# Side-chain swaps in a minibinder against an HxlR-type protein

The target is an HTH hxlR-type domain-containing protein from Actinomycetes.

Target sequence: MRERIEEMADFCDVEVALAVLGGKWKLLIVKYLDTGPHRFGELKRAMPGITQRMLTRQLRELSDDGLVLRTAYAEAPPRTEYRLTPAGESLKSLICDFDRWGAWYRGHLRSLASEETPEPESAPAPPATSDRPRTAG

Starting binder: SSAKRIVRDFLSFIRENAKNPKQAKKIFDDGFDEFYDALTLAAGNIKEADDELEDLFDQIEEILEELAQ

The two are predicted to dock like this:
Amino acid sequence: MRERIEEMADFCDVEVALAVLGGKWKLLIVKYLDTGPHRFGELKRAMPGITQRMLTRQLRELSDDGLVLRTAYAEAPPRTEYRLTPAGESLKSLICDFDRWGAWYRGHLRSLASEETPEPESAPAPPATSDRPRTAG
Amino acid sequence: SSAKRIVRDFLSFIRENAKNPKQAKKIFDDGFDEFYDALTLAAGNIKEADDELEDLFDQIEEILEELAQ
Repeated sequence: MRERIEEMADFCDVEVALAVLGGKWKLLIVKYLDTGPHRFGELKRAMPGITQRMLTRQLRELSDDGLVLRTAYAEAPPRTEYRLTPAGESLKSLICDFDRWGAWYRGHLRSLASEETPEPESAPAPPATSDRPRTAG
Repeated sequence: SSAKRIVRDFLSFIRENAKNPKQAKKIFDDGFDEFYDALTLAAGNIKEADDELEDLFDQIEEILEELAQ
């Protein structure tokens, strides 16, 4: 933990966020875990294209950064689950904003591809950052 | 340790039952979730589990390369 803090000592706040959440998979993992605990295989199946090796690394890094908690249950057979920590749960509004912007951007691309006749009208603006929590779901 | 034994047993099972890389990968993929749950329970902490997983992943690559020859 101290070594990680020292690595980021000169980062601006956005750089901290990118260091912790960057890459293709970490925010997707947090998104799935926001709906409840998941087993390793459930996460892997939800994210086609991720390998077992990559998923173990992503989960390890999220756990090292205090965003994800692994729990192993001594059942027959054993069961391991991943869930968000309270710090990880704080990312819910960020993920909502990512979803909102992604949906807007997809619509923006479709609008450009349709070659709609230019008329003087209000174009949809990019979504603003939300201050309100969104309901899960 | 129990974690090292779990890895060794999974790898031995794959080596004993696979004749080619396709079979080895199928056995690995089919058995991974059960292996993973056993390993994570047996390991004392997430670092130990991850260290053993990296060893497994390295040895699987070695097995696949050996069978491809």

Every structure and binding outcome described here is a computational prediction, not a measurement.

Design 1. The starting binder, which is the first reference, receives the swap phenylalanine 32 to serine. Phe32, in helix 2, rests against the target's Phe40 and Gln52. Is this swap bad news for binding? Result: Yes, predicted binding falls sharply, and the reference stands. The binder can no longer be placed reliably on the target, probably because a small, polar serine cannot replace the broad nonpolar face of the ring.

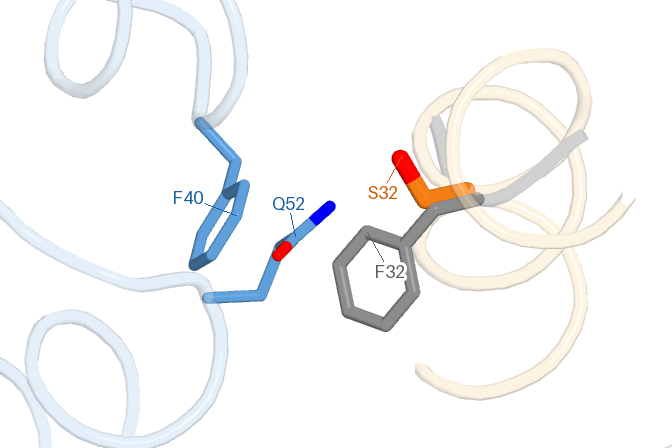
Phenylalanine 32 to serine, laid onto the reference's pose, with the old side chain in gray, the new one in orange, and target Phe40 and Gln52 in blue. These views use one predicted model apiece and draw its polar contacts as dashes; the description keeps to bonds found in a majority of the models.

Design 2. The binder's swaps are leucine 41 to valine in helix 2 and isoleucine 46 to glutamate in helix 3. Leu41 lies against target Ala72, Ala74 and Pro78, and Ile46 against target Arg70. Is it true that binding would be unaffected? Result: No, it is predicted to rise, and both swaps enter the new reference. Val41 keeps leucine's partners, Glu46 only grazes target Ser63 and Arg70, and binder Thr40 loses its packing against target Arg70 and Thr80. Valine may be enough for this nonpolar patch, and an acid may suit the vicinity of an arginine, but neither swap can be credited alone.

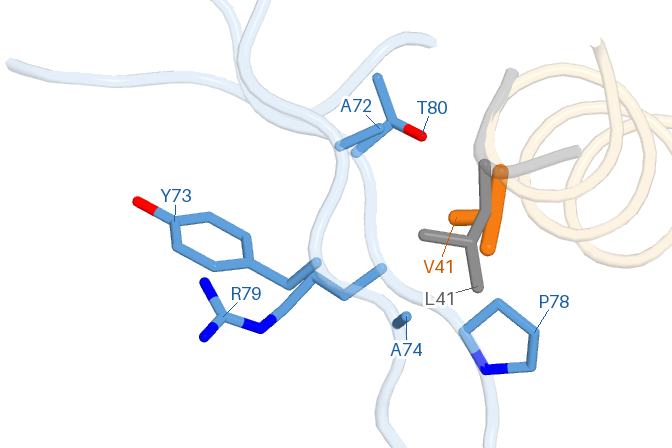
Leucine 41 to valine, with target Ala72, Tyr73, Ala74 and Pro78.

Design 3. The swap is aspartate 37 to glutamate in the binder's helix 2. Asp37 forms a salt bridge with target Arg39, packs against target Pro78 and Arg79, and hydrogen-bonds to the backbone and side chain of target Thr80. Is the change neutral for binding? Result: Yes, it is about neutral in the prediction, so Asp37 stays. Glu37 keeps the salt bridge and backbone hydrogen bond while its packing shifts to Arg79 and Thr80. The longer acid apparently does much the same job.

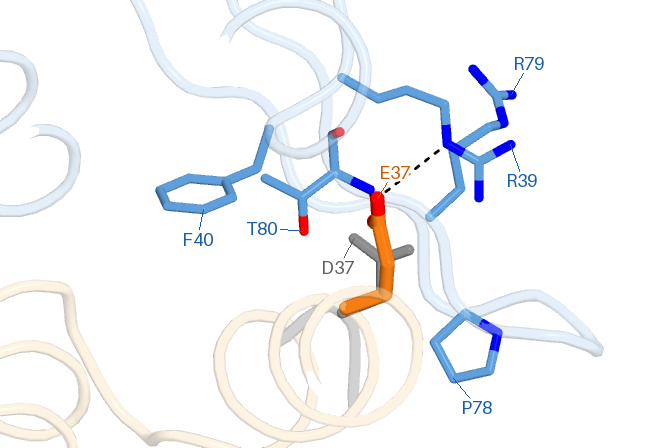
Aspartate 37 to glutamate, with target Arg39, Pro78, Arg79 and Thr80.

Design 4. This binder combines aspartate 33 to phenylalanine with phenylalanine 57 to leucine. Asp33, in helix 2, pairs with target Arg45, while Phe57, in helix 3, leans on target Gln52 and Arg53. Does it bind more or less avidly? Result: Far less avidly, according to the prediction, and neither swap is kept. No dependable bound arrangement emerges. Removing a charge pair, adding bulk at 33 or losing the ring at 57 could each contribute.

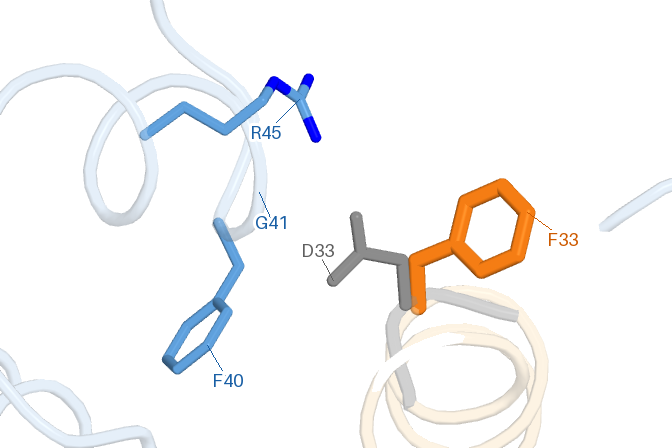
Aspartate 33 to phenylalanine, laid onto the reference's pose, with target Phe40, Gly41 and Arg45.

Design 5. The binder's swaps are aspartate 37 to glycine and valine 41 back to leucine. Asp37 engages target Arg39 and Pro78 through Thr80, and Val41 covers target Ala72, Ala74 and Pro78. Is binding increased, decreased or unchanged? Result: Decreased, as computed, so the reference holds. Leu41 adds contact with target Tyr73, but Gly37 hardly reaches the target, and the salt bridges from binder Asp33 and Asp50 to target Arg45 and Arg70 disappear. Glycine lacks the acid group and tends to destabilize helices, a plausible cost, though leucine may share the blame.

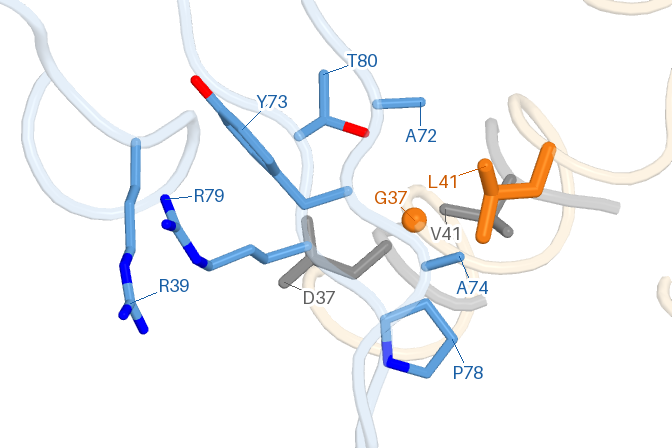
Valine 41 to leucine and aspartate 37 to glycine, with target Arg39, Ala72 through Ala74, and Pro78 through Thr80.

Design 6. The swap is glutamate 46 to alanine, where the binder only brushes target Ser63 and Arg70. What is the predicted consequence for binding? Result: None. Glu46 stays in the reference. Ala46 still grazes Arg70, and binder Thr40 regains its packing against that arginine. This suggests that the charge at 46 matters little.

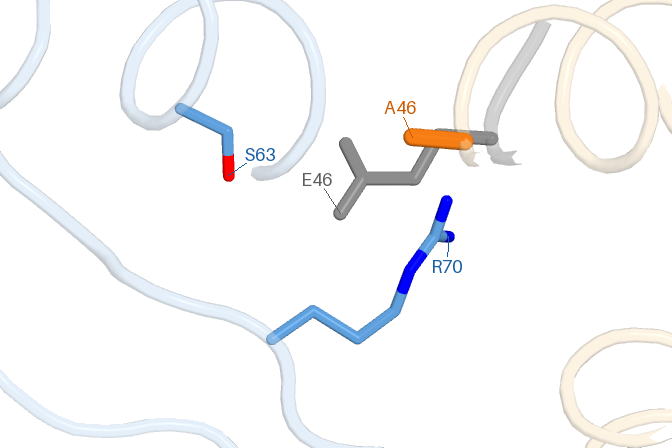
Glutamate 46 to alanine, with target Ser63 and Arg70.

Design 7. Phenylalanine 57 to leucine now comes alone, replacing the binder's ring beside target Gln52 and Arg53. Is that bad news for binding? Result: Yes, the predicted loss is large, and Phe57 stays. Leu57 still meets Arg53 but no longer packs against Gln52, so the reach and flat face of the ring seem important. This swap could suffice to explain design 4, which leaves the effect of phenylalanine at 33 unknown.

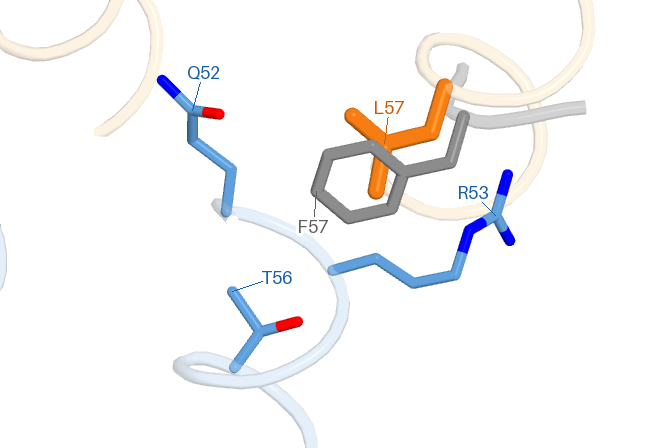
Phenylalanine 57 to leucine, with target Gln52, Arg53 and Thr56.

Design 8. The swap is tyrosine 36 to tryptophan in the binder's helix 2. Tyr36 sits against target Phe40 and Tyr82 and hydrogen-bonds to the latter. Is it true that this leaves binding unaffected? Result: No, modelled binding rises, and Trp36 joins Val41 and Glu46 in the new reference. Trp36 keeps the Phe40 contact and a hydrogen bond to Tyr82, and now packs against target Arg70. Binder Thr40 settles against target Arg70 and Thr80, while binder Asp33 loses its salt bridge to target Arg45. The larger ring probably fills this space better while still offering a hydrogen-bond donor.

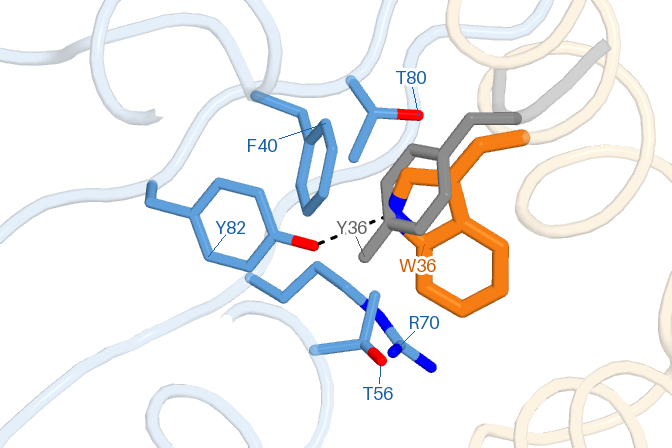
Tyrosine 36 to tryptophan, with target Phe40, Arg70, Thr80 and Tyr82.

Design 9. The binder's helix 3 takes alanine 49 to phenylalanine and aspartate 50 to tyrosine. Ala49 just reaches target Arg70, while Asp50 forms a salt bridge with it and lies against target Arg60. Is the pair neutral for binding? Result: No, it is predicted to be detrimental and is dropped. Phe49 packs against Arg70, and Tyr50 meets target Thr56 and Arg60 and hydrogen-bonds to target Tyr82. However, the Asp50 salt bridge is gone, and binder Trp36 loses its Arg70 packing and its hydrogen bond to Tyr82. The new rings may displace better interactions than they supply.

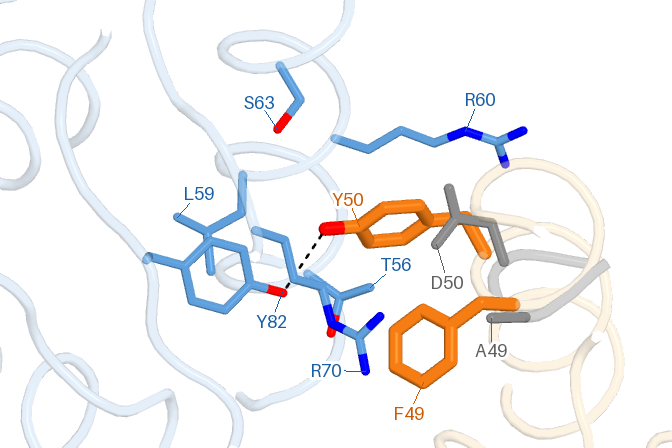
Aspartate 50 to tyrosine and alanine 49 to phenylalanine, with target Thr56, Arg60, Arg70 and Tyr82.

Design 10. The swap is aspartate 50 to serine, at the binder's contact with target Arg60 and Arg70. Does the binder then hold the target more or less avidly? Result: Less avidly, the prediction suggests, so Asp50 stays. Ser50 hydrogen-bonds to Arg60 but makes no salt bridge, and binder Trp36 again loses its packing against Arg70. The acid may both offset the arginine's charge and hold it against the tryptophan.

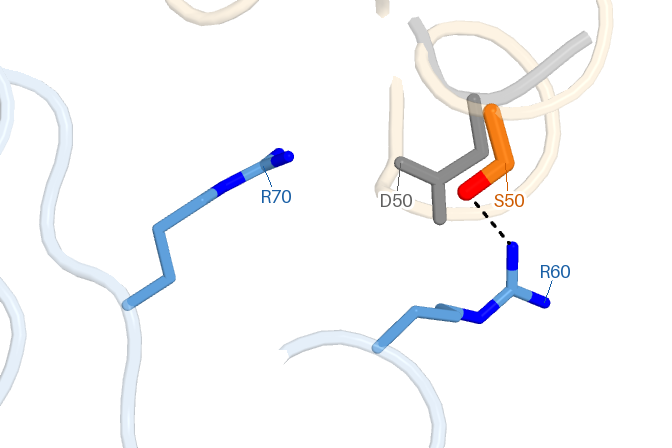
Aspartate 50 to serine, with target Arg60 and Arg70.

Design 11. The binder's swaps are tryptophan 36 to tyrosine and threonine 40 to serine, both in helix 2. Trp36 contacts target Phe40, Arg70 and Tyr82, while Thr40 packs against target Arg70 and Thr80 and hydrogen-bonds to the latter. Is binding increased, decreased or unchanged? Result: Greatly decreased in the prediction, and the reference stands. Tyr36 resumes its earlier contacts, and Ser40 touches Thr80 without the hydrogen bond, leaving neither packed against Arg70. The drop exceeds what undoing design 8 would suggest, so threonine's methyl group probably helps to seat this part of the helix.

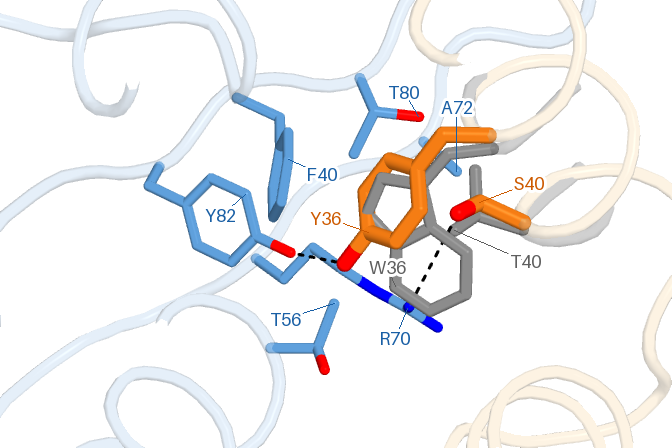
Tryptophan 36 to tyrosine and threonine 40 to serine, with target Phe40, Arg70, Thr80 and Tyr82.

Design 12. This binder pairs glutamate 34 to tyrosine with aspartate 50 to tyrosine. Glu34, in helix 2, has no lasting target contact, whereas Asp50 engages target Arg60 and Arg70. What verdict describes the predicted effect on binding? Result: Decline. It is a steep one, and neither swap is kept. Tyr34 skims target Pro77 and Pro78, and Tyr50 rests on target Thr56 and Arg60. Binder Trp36 slips off Arg70, and binder Asp37 and Thr40 lose hydrogen bonding to the backbone and side chain of target Thr80, respectively. The missing acid at 50 is a suspect, but this pair cannot isolate it.

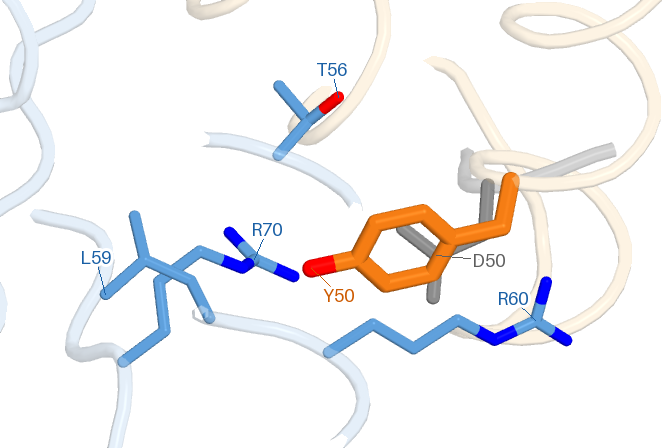
Aspartate 50 to tyrosine, with target Thr56, Leu59, Arg60 and Arg70.

Design 13. Aspartate 50 to tyrosine is now the binder's only swap, again at the contact with target Arg60 and Arg70. Is it bad news by itself? Result: Yes, computed binding is far weaker, and Asp50 stays. Tyr50 packs against target Thr56 and Arg60, but Arg70 loses both the salt bridge and its packing with binder Trp36. Binder Glu61 also loses its salt bridge to target Arg53. Since both serine and tyrosine fall short, charge seems to be what position 50 needs, and this swap could account for design 12.

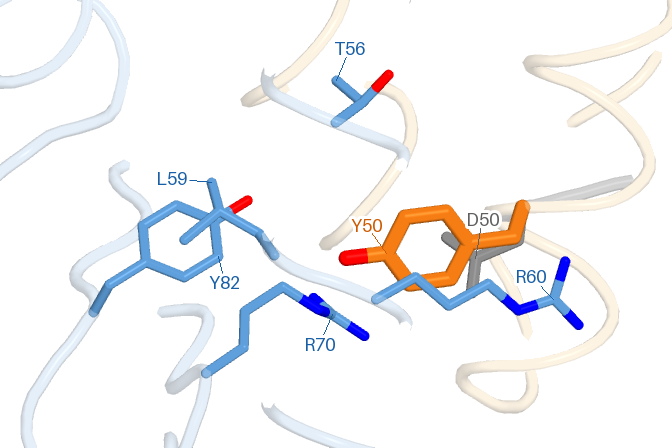
Aspartate 50 to tyrosine, with target Thr56, Arg60, Arg70 and Tyr82.

Design 14. The swaps are phenylalanine 28 to leucine and tryptophan 36 to tyrosine in the binder's helix 2. Phe28 lightly touches target Gln52, and Trp36 meets target Phe40, Arg70 and Tyr82. Is it true that binding would be unaffected? Result: No, it is expected to drop, and the reference holds. Leu28 remains a marginal contact, and Tyr36 lacks the Arg70 packing, although binder Asp33 recovers its salt bridge to target Arg45. Losing tryptophan could explain the drop, so the effect of Leu28 is unresolved.

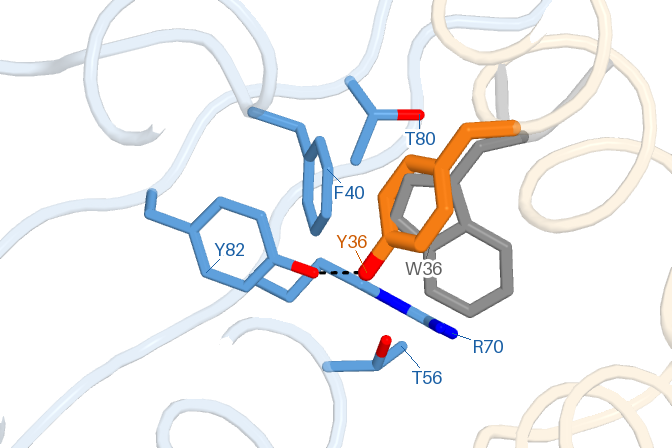
Tryptophan 36 to tyrosine, with target Phe40, Arg70, Thr80 and Tyr82.

Design 15. The swap is glutamate 54 to leucine in the binder's helix 3, where Glu54 forms a salt bridge with target Arg53. Is it neutral as far as binding goes? Result: No, it is modelled as detrimental, so Glu54 stays. Leu54 finds no steady partner, and binder Asp58 also loses its salt bridge to Arg53. The neighboring acids probably cooperate in holding that arginine, which a nonpolar side chain cannot do.

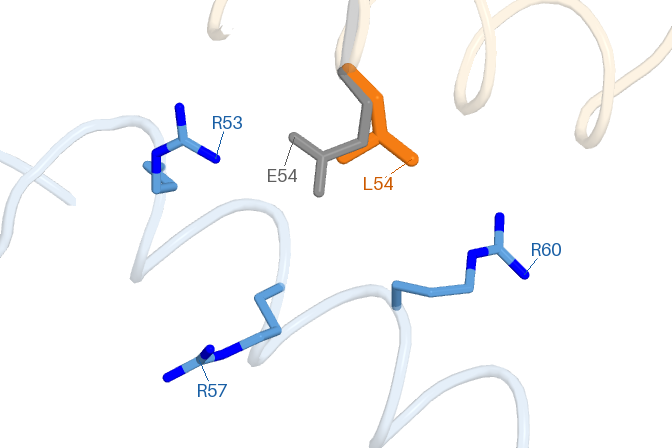
Glutamate 54 to leucine, with target Arg53, Arg57 and Arg60.

Design 16. This binder combines tryptophan 36 to tyrosine with aspartate 50 to tyrosine. Both old residues contact target Arg70, with Trp36 also meeting target Phe40 and Tyr82, and Asp50 target Arg60. Does it bind more or less avidly? Result: Less avidly, by prediction, and neither swap is kept. Tyr36 contacts Phe40 and Tyr82, and Tyr50 contacts target Thr56 and Arg60. Neither engages Arg70, which is the likely cost. The contacts do not clearly explain why the loss is milder than with Tyr50 alone.

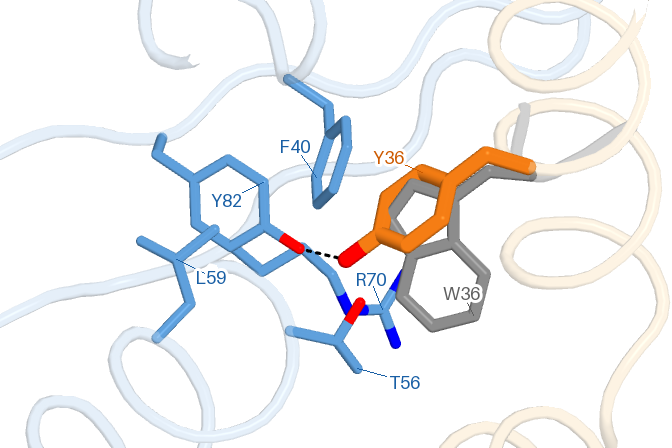
Tryptophan 36 to tyrosine, with target Phe40, Thr56, Leu59, Arg70 and Tyr82.

Design 17. The swap is leucine 39 to valine in the binder's helix 2, at a position with no persistent target contact. Is binding increased, decreased or unchanged? Result: Decreased, as computed, and Leu39 stays. Val39 makes no steady contact either, so the interface offers no explanation. Valine is smaller and less favorable in helices, and may support the binder's own fold less well.

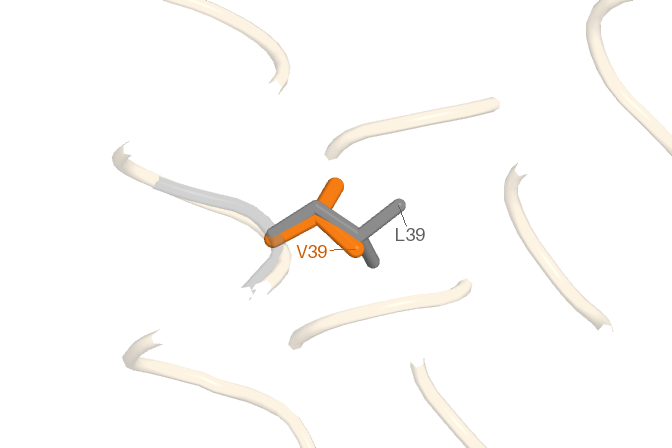
Leucine 39 to valine, with no target residue near enough to be drawn.

The best overall is design 8, which carries leucine 41 to valine, isoleucine 46 to glutamate and tyrosine 36 to tryptophan. It is predicted to bind far better than the starting binder, and its interface is modelled with confidence.

Final binder: SSAKRIVRDFLSFIRENAKNPKQAKKIFDDGFDEFWDALTVAAGNEKEADDELEDLFDQIEEILEELAQ

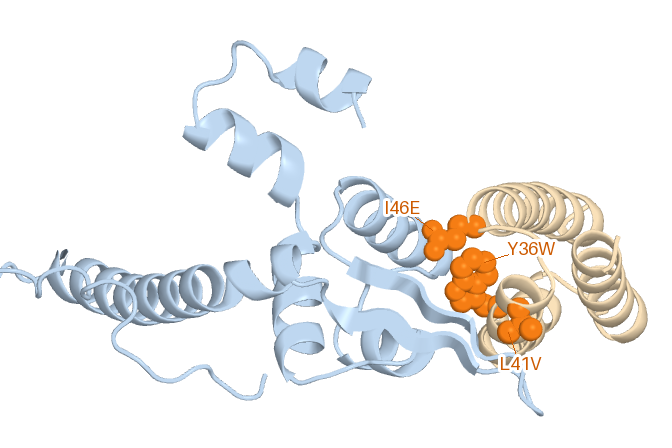
The whole final complex, with the target in pale blue, the binder in pale orange, and the side chains that differ from the start as orange spheres.

The predictions favor a binder with aromatic side chains at three positions: phenylalanine at 32 against target Phe40, Gln52 and Thr56, phenylalanine at 57 against target Gln52 and Arg53, and tryptophan at 36 among target Phe40, Arg70 and Tyr82. Threonine at 40 appears to suit target Arg70 and Thr80, and valine at 41 suffices for the nonpolar patch of target Ala72, Ala74 and Pro78.

They also favor acids facing the target's arginines: aspartate or glutamate at 37 for Arg39, aspartate at 50 for Arg70, and glutamate at 54, alongside binder Asp58 and Glu61, for Arg53. Not every charge pair seems necessary, since the best design lacks the one from binder Asp33 to target Arg45, and position 46 accepts alanine as readily as glutamate. The predictions argue against shrinking the aromatic side chains, replacing the acids at 50 and 54 with uncharged residues even when new contacts form, and shortening binder Leu39 to valine.